# Antibody Fv substitutions at the surface of TnpW

The target was the transposon-encoded protein TnpW from unclassified Lachnospiraceae, or possibly one domain of it.

Target sequence: MAQKYQIGDTAYIVESNRFIRDVKITKHIAGSYIIKFVDSGGGIRVHESRLFPSEEDANNMLKERAYHNSC

Starting Fv: VH: QVQLVQSGAEVKKPGASVKVSCKASGYSLNNFTIHWVRQAPGQRLEWMGWIFLFNGETKYSQKFQGRVTITRDTSASTAYMELSSLRSEDTAVYYCAGGRSYEGRTVWFKYWGQGTLVTVSS VL: DIQMTQSPSTLSASVGDRVTITCRASQSIDDKLAWYQQKPGKAPKLLIYDADDLQSGVPSRFSGSGSGTEFTLTISSLQPDDFATYYCQQAGTNPWTFGQGTKVEIK

Residues are numbered sequentially along each chain, not by an antibody scheme. The target site comprised strand residues, including F19, I20, D22, K24 and K36, the loop around D39, and a helix bearing E55. All structures and binding outcomes were computed, not measured.

## Step 1

In heavy CDR-H3, S to Y at position 101 was paired with Y to R at 102. The serine had grazed target D39, while the tyrosine lay against target F19 and R21, its backbone hydrogen-bonded to D39. The variant was predicted to associate less readily than the starting design. It had no reliable pose, although lost aromatic packing was a plausible cause.

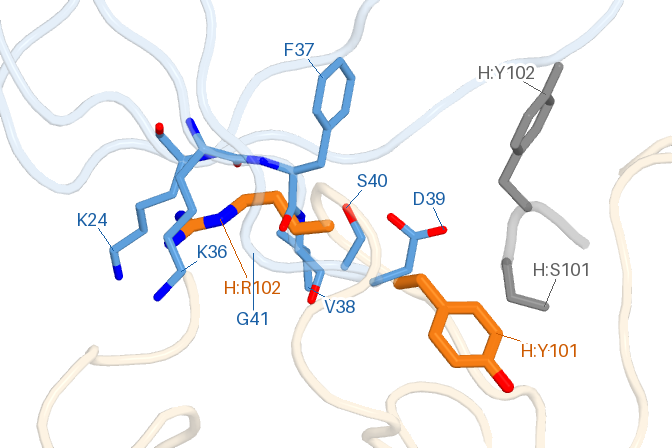
Heavy Y101 and R102 overlaid on the earlier pose near target V38 and D39, with old side chains gray, new ones orange and target residues blue. Only one of the repeated predictions is pictured each time, with dashes for its possible hydrogen bonds; a bond that most other predictions lack is treated as absent in the text.

## Step 2

The heavy substitutions were S to H at position 28, R to V at 105 and K to R at 110. Heavy S28 had touched target I20, and heavy R105 target S40; heavy K110 had bonded to target Y12, D22 and E55. Together they reduced predicted affinity. The binder could not be placed with confidence, leaving the cause unresolved.

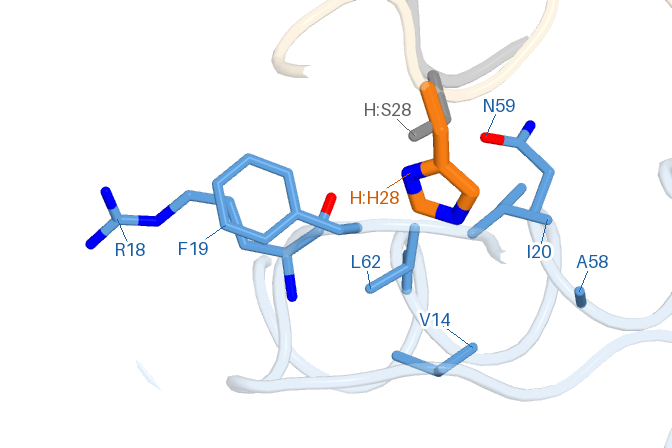
Heavy H28 overlaid on the earlier pose near target I20.

## Step 3

Heavy S to M at position 28 accompanied heavy Y to N at 111. The serine had rested on target I20, and the tyrosine had hydrogen-bonded to target E55. Binding was expected to be about on par with the starting design, which was retained. Heavy M28 reached target L62 as well as I20, but heavy positions 110 and 111 lost their bonds to target E55. Added nonpolar packing may have offset the polar losses.

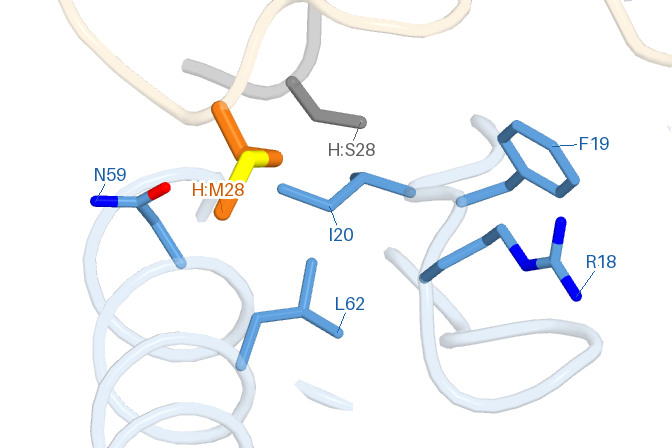
Heavy S to M at position 28, with target I20 and L62.

## Step 4

Heavy R to F at position 100 was combined with light D to S at 53 and light S to T at 56. Heavy R100 had packed against target I20 and paired with target E55. Light D53 had engaged target K24 and K36, and light S56 target T10. With these introduced, predicted affinity fell. No dependable pose emerged, but removing two salt bridges probably contributed.

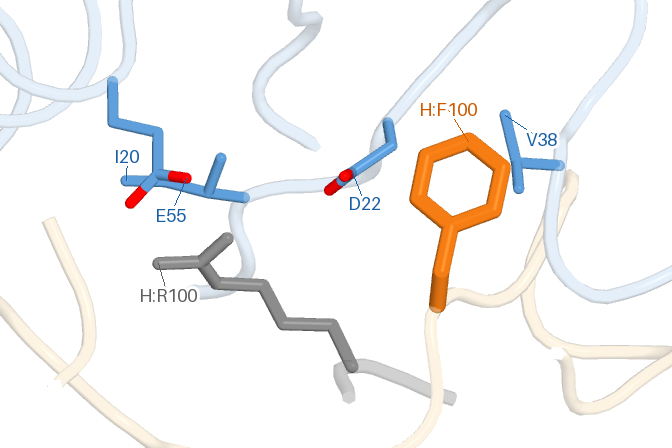
Heavy F100 overlaid on the earlier pose near target I20, D22 and E55.

## Step 5

The heavy chain received S to G at position 28 in CDR-H1 and F to L at 54 in CDR-H2. The old residues had contacted target I20 and F19, respectively. Swapped into the starting design, the pair greatly boosted predicted binding and was carried forward.

Heavy G28 only brushed target I20, while heavy L54 still met target F19. Heavy N30 gained a hydrogen bond to the target R18 backbone, and target E55 gained packing from heavy R100 but lost its salt bridge to heavy K110. Glycine's flexibility may have let CDR-H1 settle differently, though neither substitution was tested alone.

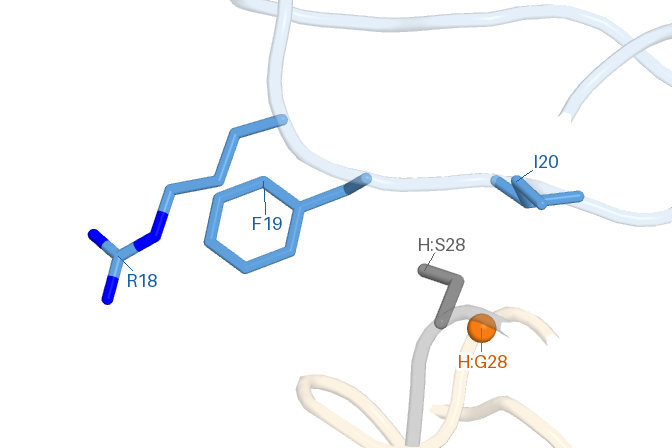
Heavy S to G at position 28, with target R18, F19 and I20.

## Step 6

This step combined heavy N to I at position 30, L back to F at 54 and F to L at 109. The first two residues had touched target F19, with the asparagine also bonding to the target R18 backbone; heavy F109 had no lasting contact. Owing to these substitutions, the modelled complex strengthened, and all three were kept.

Heavy I30 packed against target F19, and heavy F54 against target R18 and F19. Heavy Y102 gained contact with target E15 and a hydrogen bond to target S16, while light D50 lost its packing on target K36. More nonpolar cover around target F19 may have outweighed the lost backbone bond.

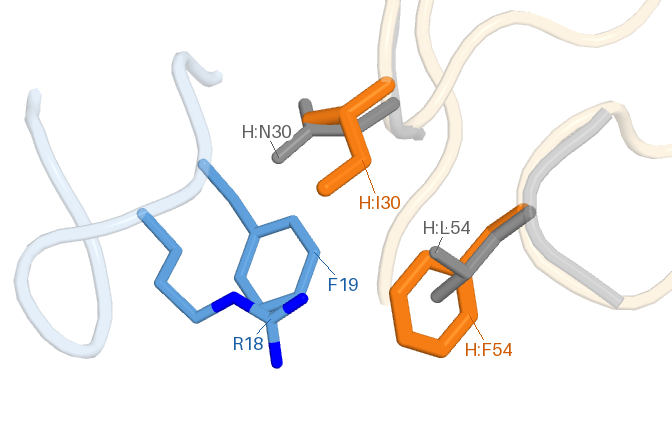
Heavy I30 and F54 with target R18 and F19.

## Step 7

Heavy S to T at position 101 and R to Q at 105 replaced two CDR-H3 residues that had only skimmed target D39. The variant was predicted to associate far less readily than the best design so far. Its pose was uncertain, and such marginal contacts did not explain the drop.

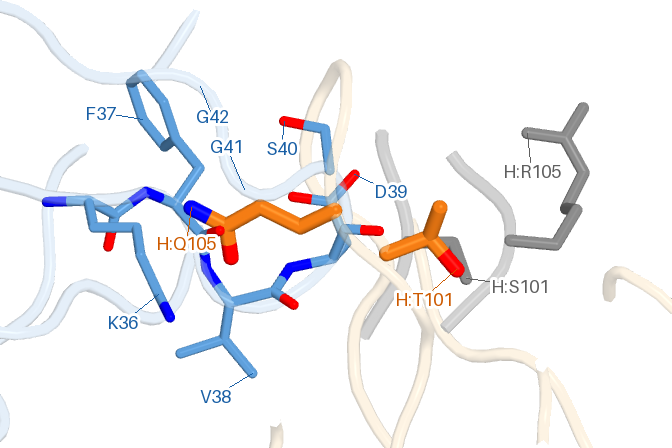
Heavy T101 and Q105 overlaid on the earlier pose near target D39 and S40.

## Step 8

Heavy S to T at position 101 and R to Q at 105 were repeated alongside T to N at 106, where threonine had rested against target D39. This set reduced predicted affinity relative to the best design so far. Heavy T101 and N106 grazed target D39, heavy Q105 made no stable contact, and heavy Y102 left target E15. A looser CDR-H3 fit was a possible cause.

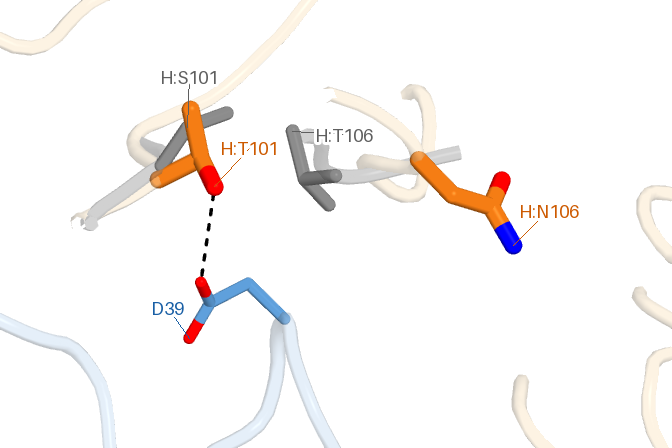
Heavy T101 and N106 with target D39.

## Step 9

The heavy substitutions were L to T at position 29, V to T at 107 and W to Y at 108. Only the tryptophan had reached the target, faintly, at V38. Much weaker binding was expected than for the best design so far. No trustworthy pose resulted; the more polar replacements may have disturbed the loops' internal packing.

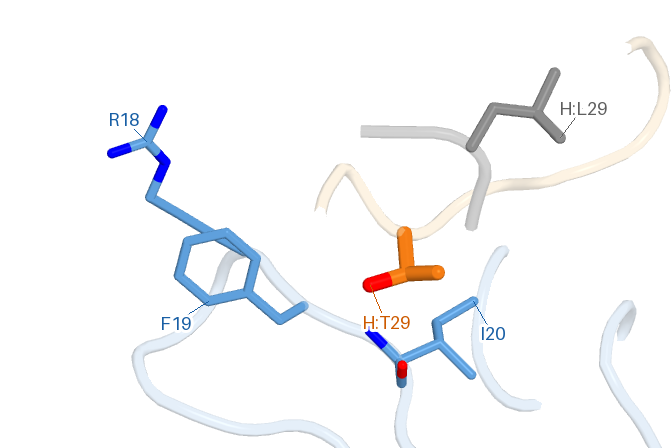
Heavy T29 overlaid on the earlier pose near target F19 and I20.

## Step 10

Heavy R to Q at position 105, where arginine had brushed target D39, was tested alone. With it introduced, predicted affinity fell sharply, and the pose was unresolved. This substitution could therefore account for step 7. The positive charge may have complemented target D39 at a distance, but the milder loss in step 8 remained unexplained.

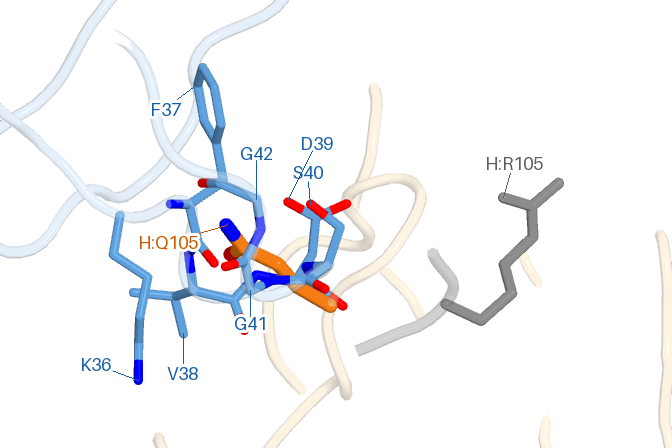
Heavy Q105 overlaid on the earlier pose near target V38, D39 and S40.

## Step 11

Heavy F to L at position 32 altered a CDR-H1 residue without persistent target contact. Placed in the best design so far, it boosted predicted binding and was retained. Leucine made no steady contact either, so any benefit was presumably indirect, perhaps through loop shape.

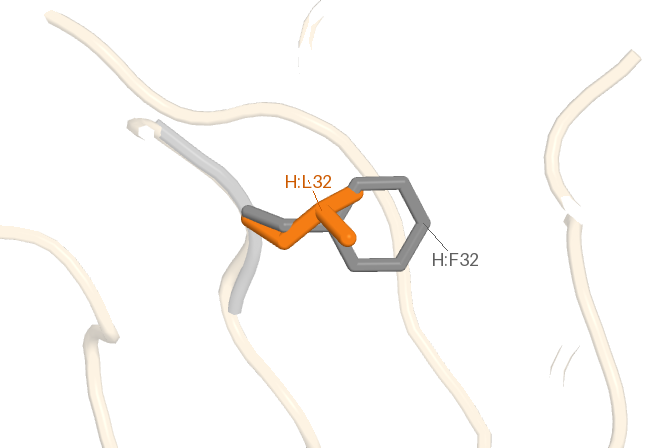
Heavy F to L at position 32, with no target residue near enough to draw.

## Step 12

The heavy chain received Y to K at position 27, N to I at 31 and Y to A at 111. Heavy Y27 had lain along target E55, E56 and N59. Heavy N31 had touched target F19 and bonded to the I20 backbone, and heavy Y111 had bonded to target E55. With these changes, the modelled complex weakened greatly and had no clear pose. Losing helix packing and two hydrogen-bonding side chains was a likely reason.

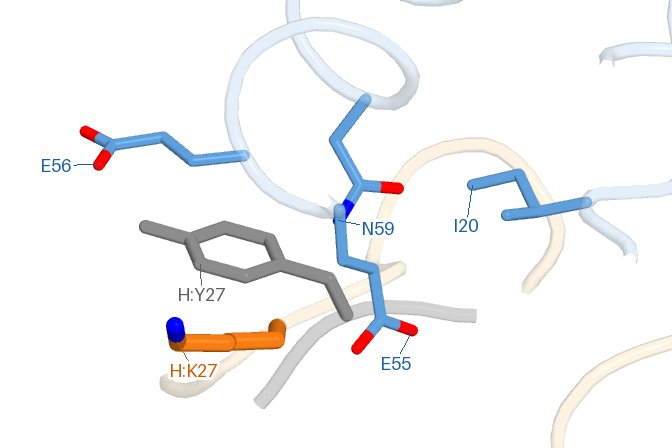
Heavy Y to K at position 27, with target E55, E56 and N59.

## Step 13

Heavy F to Q at position 54, R to F at 100 and K to Q at 110 came together. The phenylalanine had covered target R18 and F19. Both basic residues had formed salt bridges with target D22, the arginine also engaging target I20 and E55, and the lysine target Y12. The variant was predicted to associate far less readily than the best design so far. Its placement was unreliable, possibly because the target's acidic patch lost both positive partners.

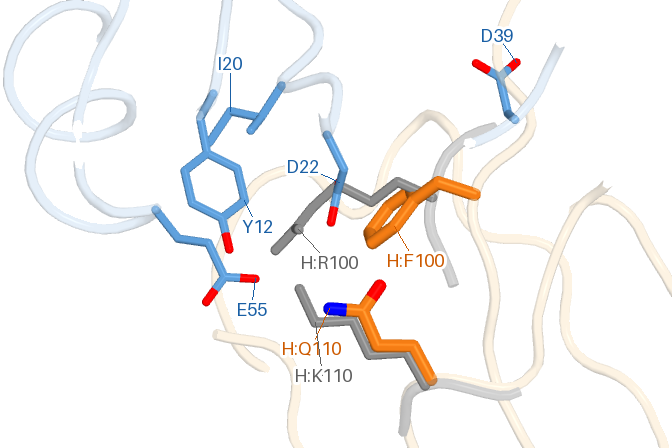
Heavy F100 and Q110 overlaid on the earlier pose near target Y12, D22 and E55.

## Step 14

Heavy R to H at position 100 singly replaced the arginine that packed against target I20 and bridged target D22 and E55. The substitution strongly reduced predicted affinity, leaving no convincing pose. Histidine, shorter and mostly uncharged, probably could not span both carboxylates. Lost charge would also fit both variants with phenylalanine here.

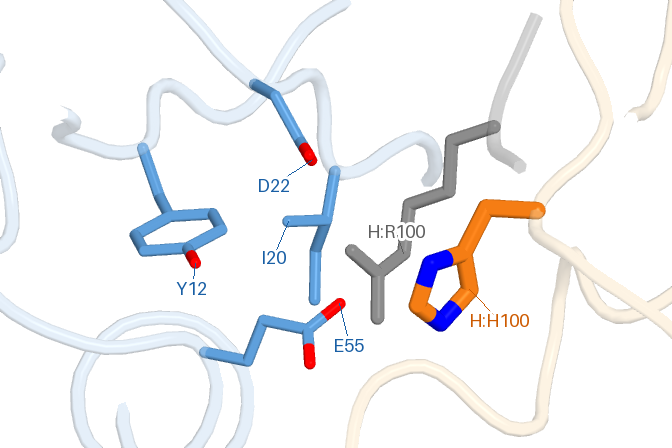
Heavy R to H at position 100, with target I20, D22 and E55.

## Step 15

Heavy G to D at position 28 was paired with heavy T to P at 106. The glycine had skimmed target I20, and the threonine had contacted target D39. Binding was expected to be far weaker than for the best design so far. The pose was indeterminate; either a charge beside target I20 or a proline constraining CDR-H3 could have been responsible.

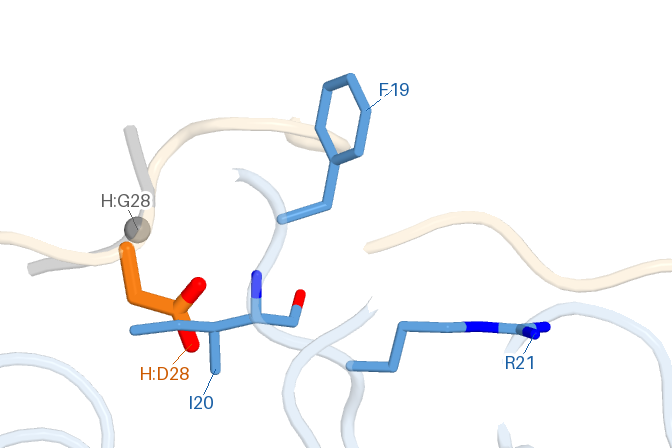
Heavy D28 overlaid on the earlier pose near target F19, I20 and R21.

## Step 16

Heavy G to N at position 28, beside target I20, accompanied heavy E to Y at 103. The glutamate had formed a salt bridge with target R21 and bonded through its backbone to target D39. With both introduced, predicted affinity fell steeply.

Heavy N28 packed against target I20 and bonded to the target R18 backbone, but heavy Y103 held no stable contact. Heavy R100 lost its bridge to target D22, and heavy G104 its bond to target D39. Losses in CDR-H3 apparently outweighed the new CDR-H1 contacts.

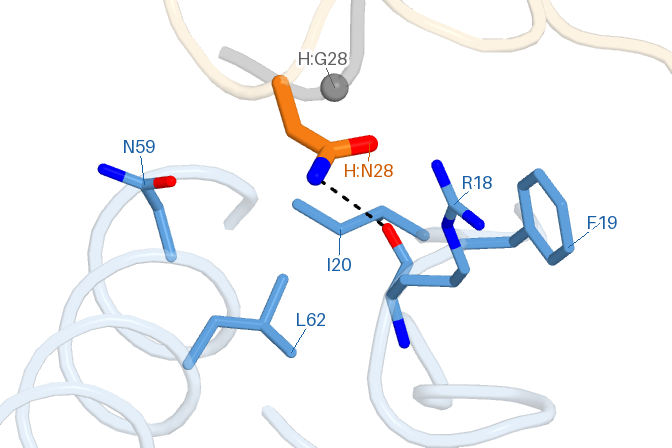
Heavy G to N at position 28, with target R18 and I20.

## Step 17

The heavy substitutions were N to I at position 31, G to Y at 104 and W to R at 108. The asparagine had engaged target F19 and the I20 backbone, the glycine had bonded to target D39, and the tryptophan had grazed target V38. In the best design so far, they severely impaired predicted binding. No firm pose emerged; a lost hydrogen bond or a distorted CDR-H3 may have contributed.

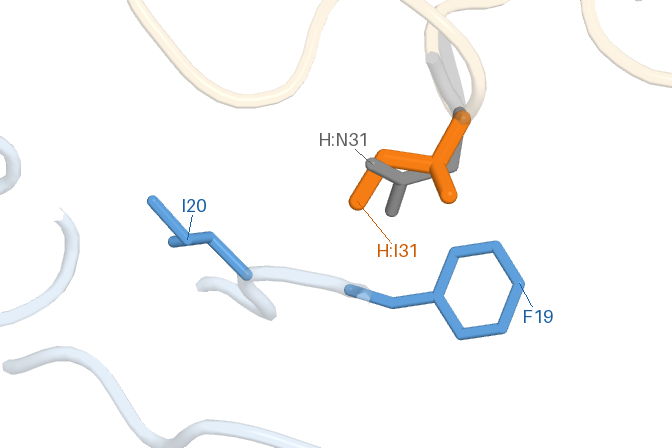
Heavy I31 overlaid on the earlier pose near target F19 and I20.

## The best design and the target's preferences

The best design came from step 11. It differed from the start by heavy G28, I30, L32 and L109, and was predicted to bind far better, with a confidently modelled interface.

Final Fv: VH: QVQLVQSGAEVKKPGASVKVSCKASGYGLINLTIHWVRQAPGQRLEWMGWIFLFNGETKYSQKFQGRVTITRDTSASTAYMELSSLRSEDTAVYYCAGGRSYEGRTVWLKYWGQGTLVTVSS VL: DIQMTQSPSTLSASVGDRVTITCRASQSIDDKLAWYQQKPGKAPKLLIYDADDLQSGVPSRFSGSGSGTEFTLTISSLQPDDFATYYCQQAGTNPWTFGQGTKVEIK

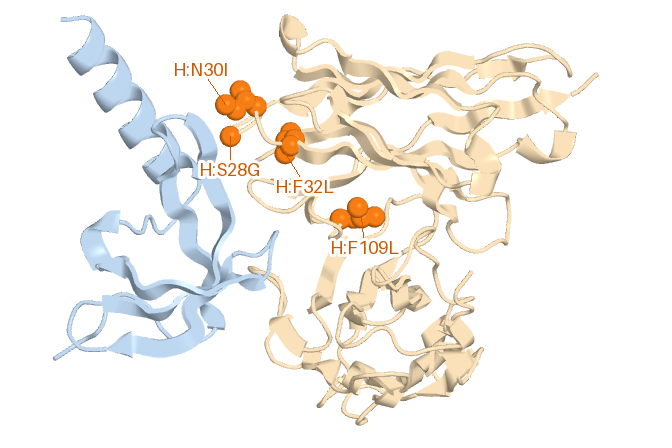
The final complex, with the target pale blue, the binder pale orange and side chains that differ from the start as orange spheres.

The predictions favored complementary charges: heavy R100 and K110 at the acidic patch of target D22 and E55, and heavy E103 at target R21. Light D50 and D53 remained paired with target K36. Around target F19, they favored nonpolar or aromatic side chains at heavy 30, 54 and 102. Heavy N31 bonded to the target strand's backbone, heavy Y27 and Y111 met the helix, and heavy residues 102 to 104 and 106 held target D39. Glycine at heavy 28 and leucine at heavy 32 suited CDR-H1 despite little direct contact.

Only heavy positions 32, 100 and 105 were tested singly, so the other preferences were less certain. The predictions argued most clearly against giving up arginine at heavy 100 or 105, and more tentatively against removing the hydrogen bond of heavy N31 or putting bulky rings or proline into the CDR-H3 turn at heavy 103 to 106.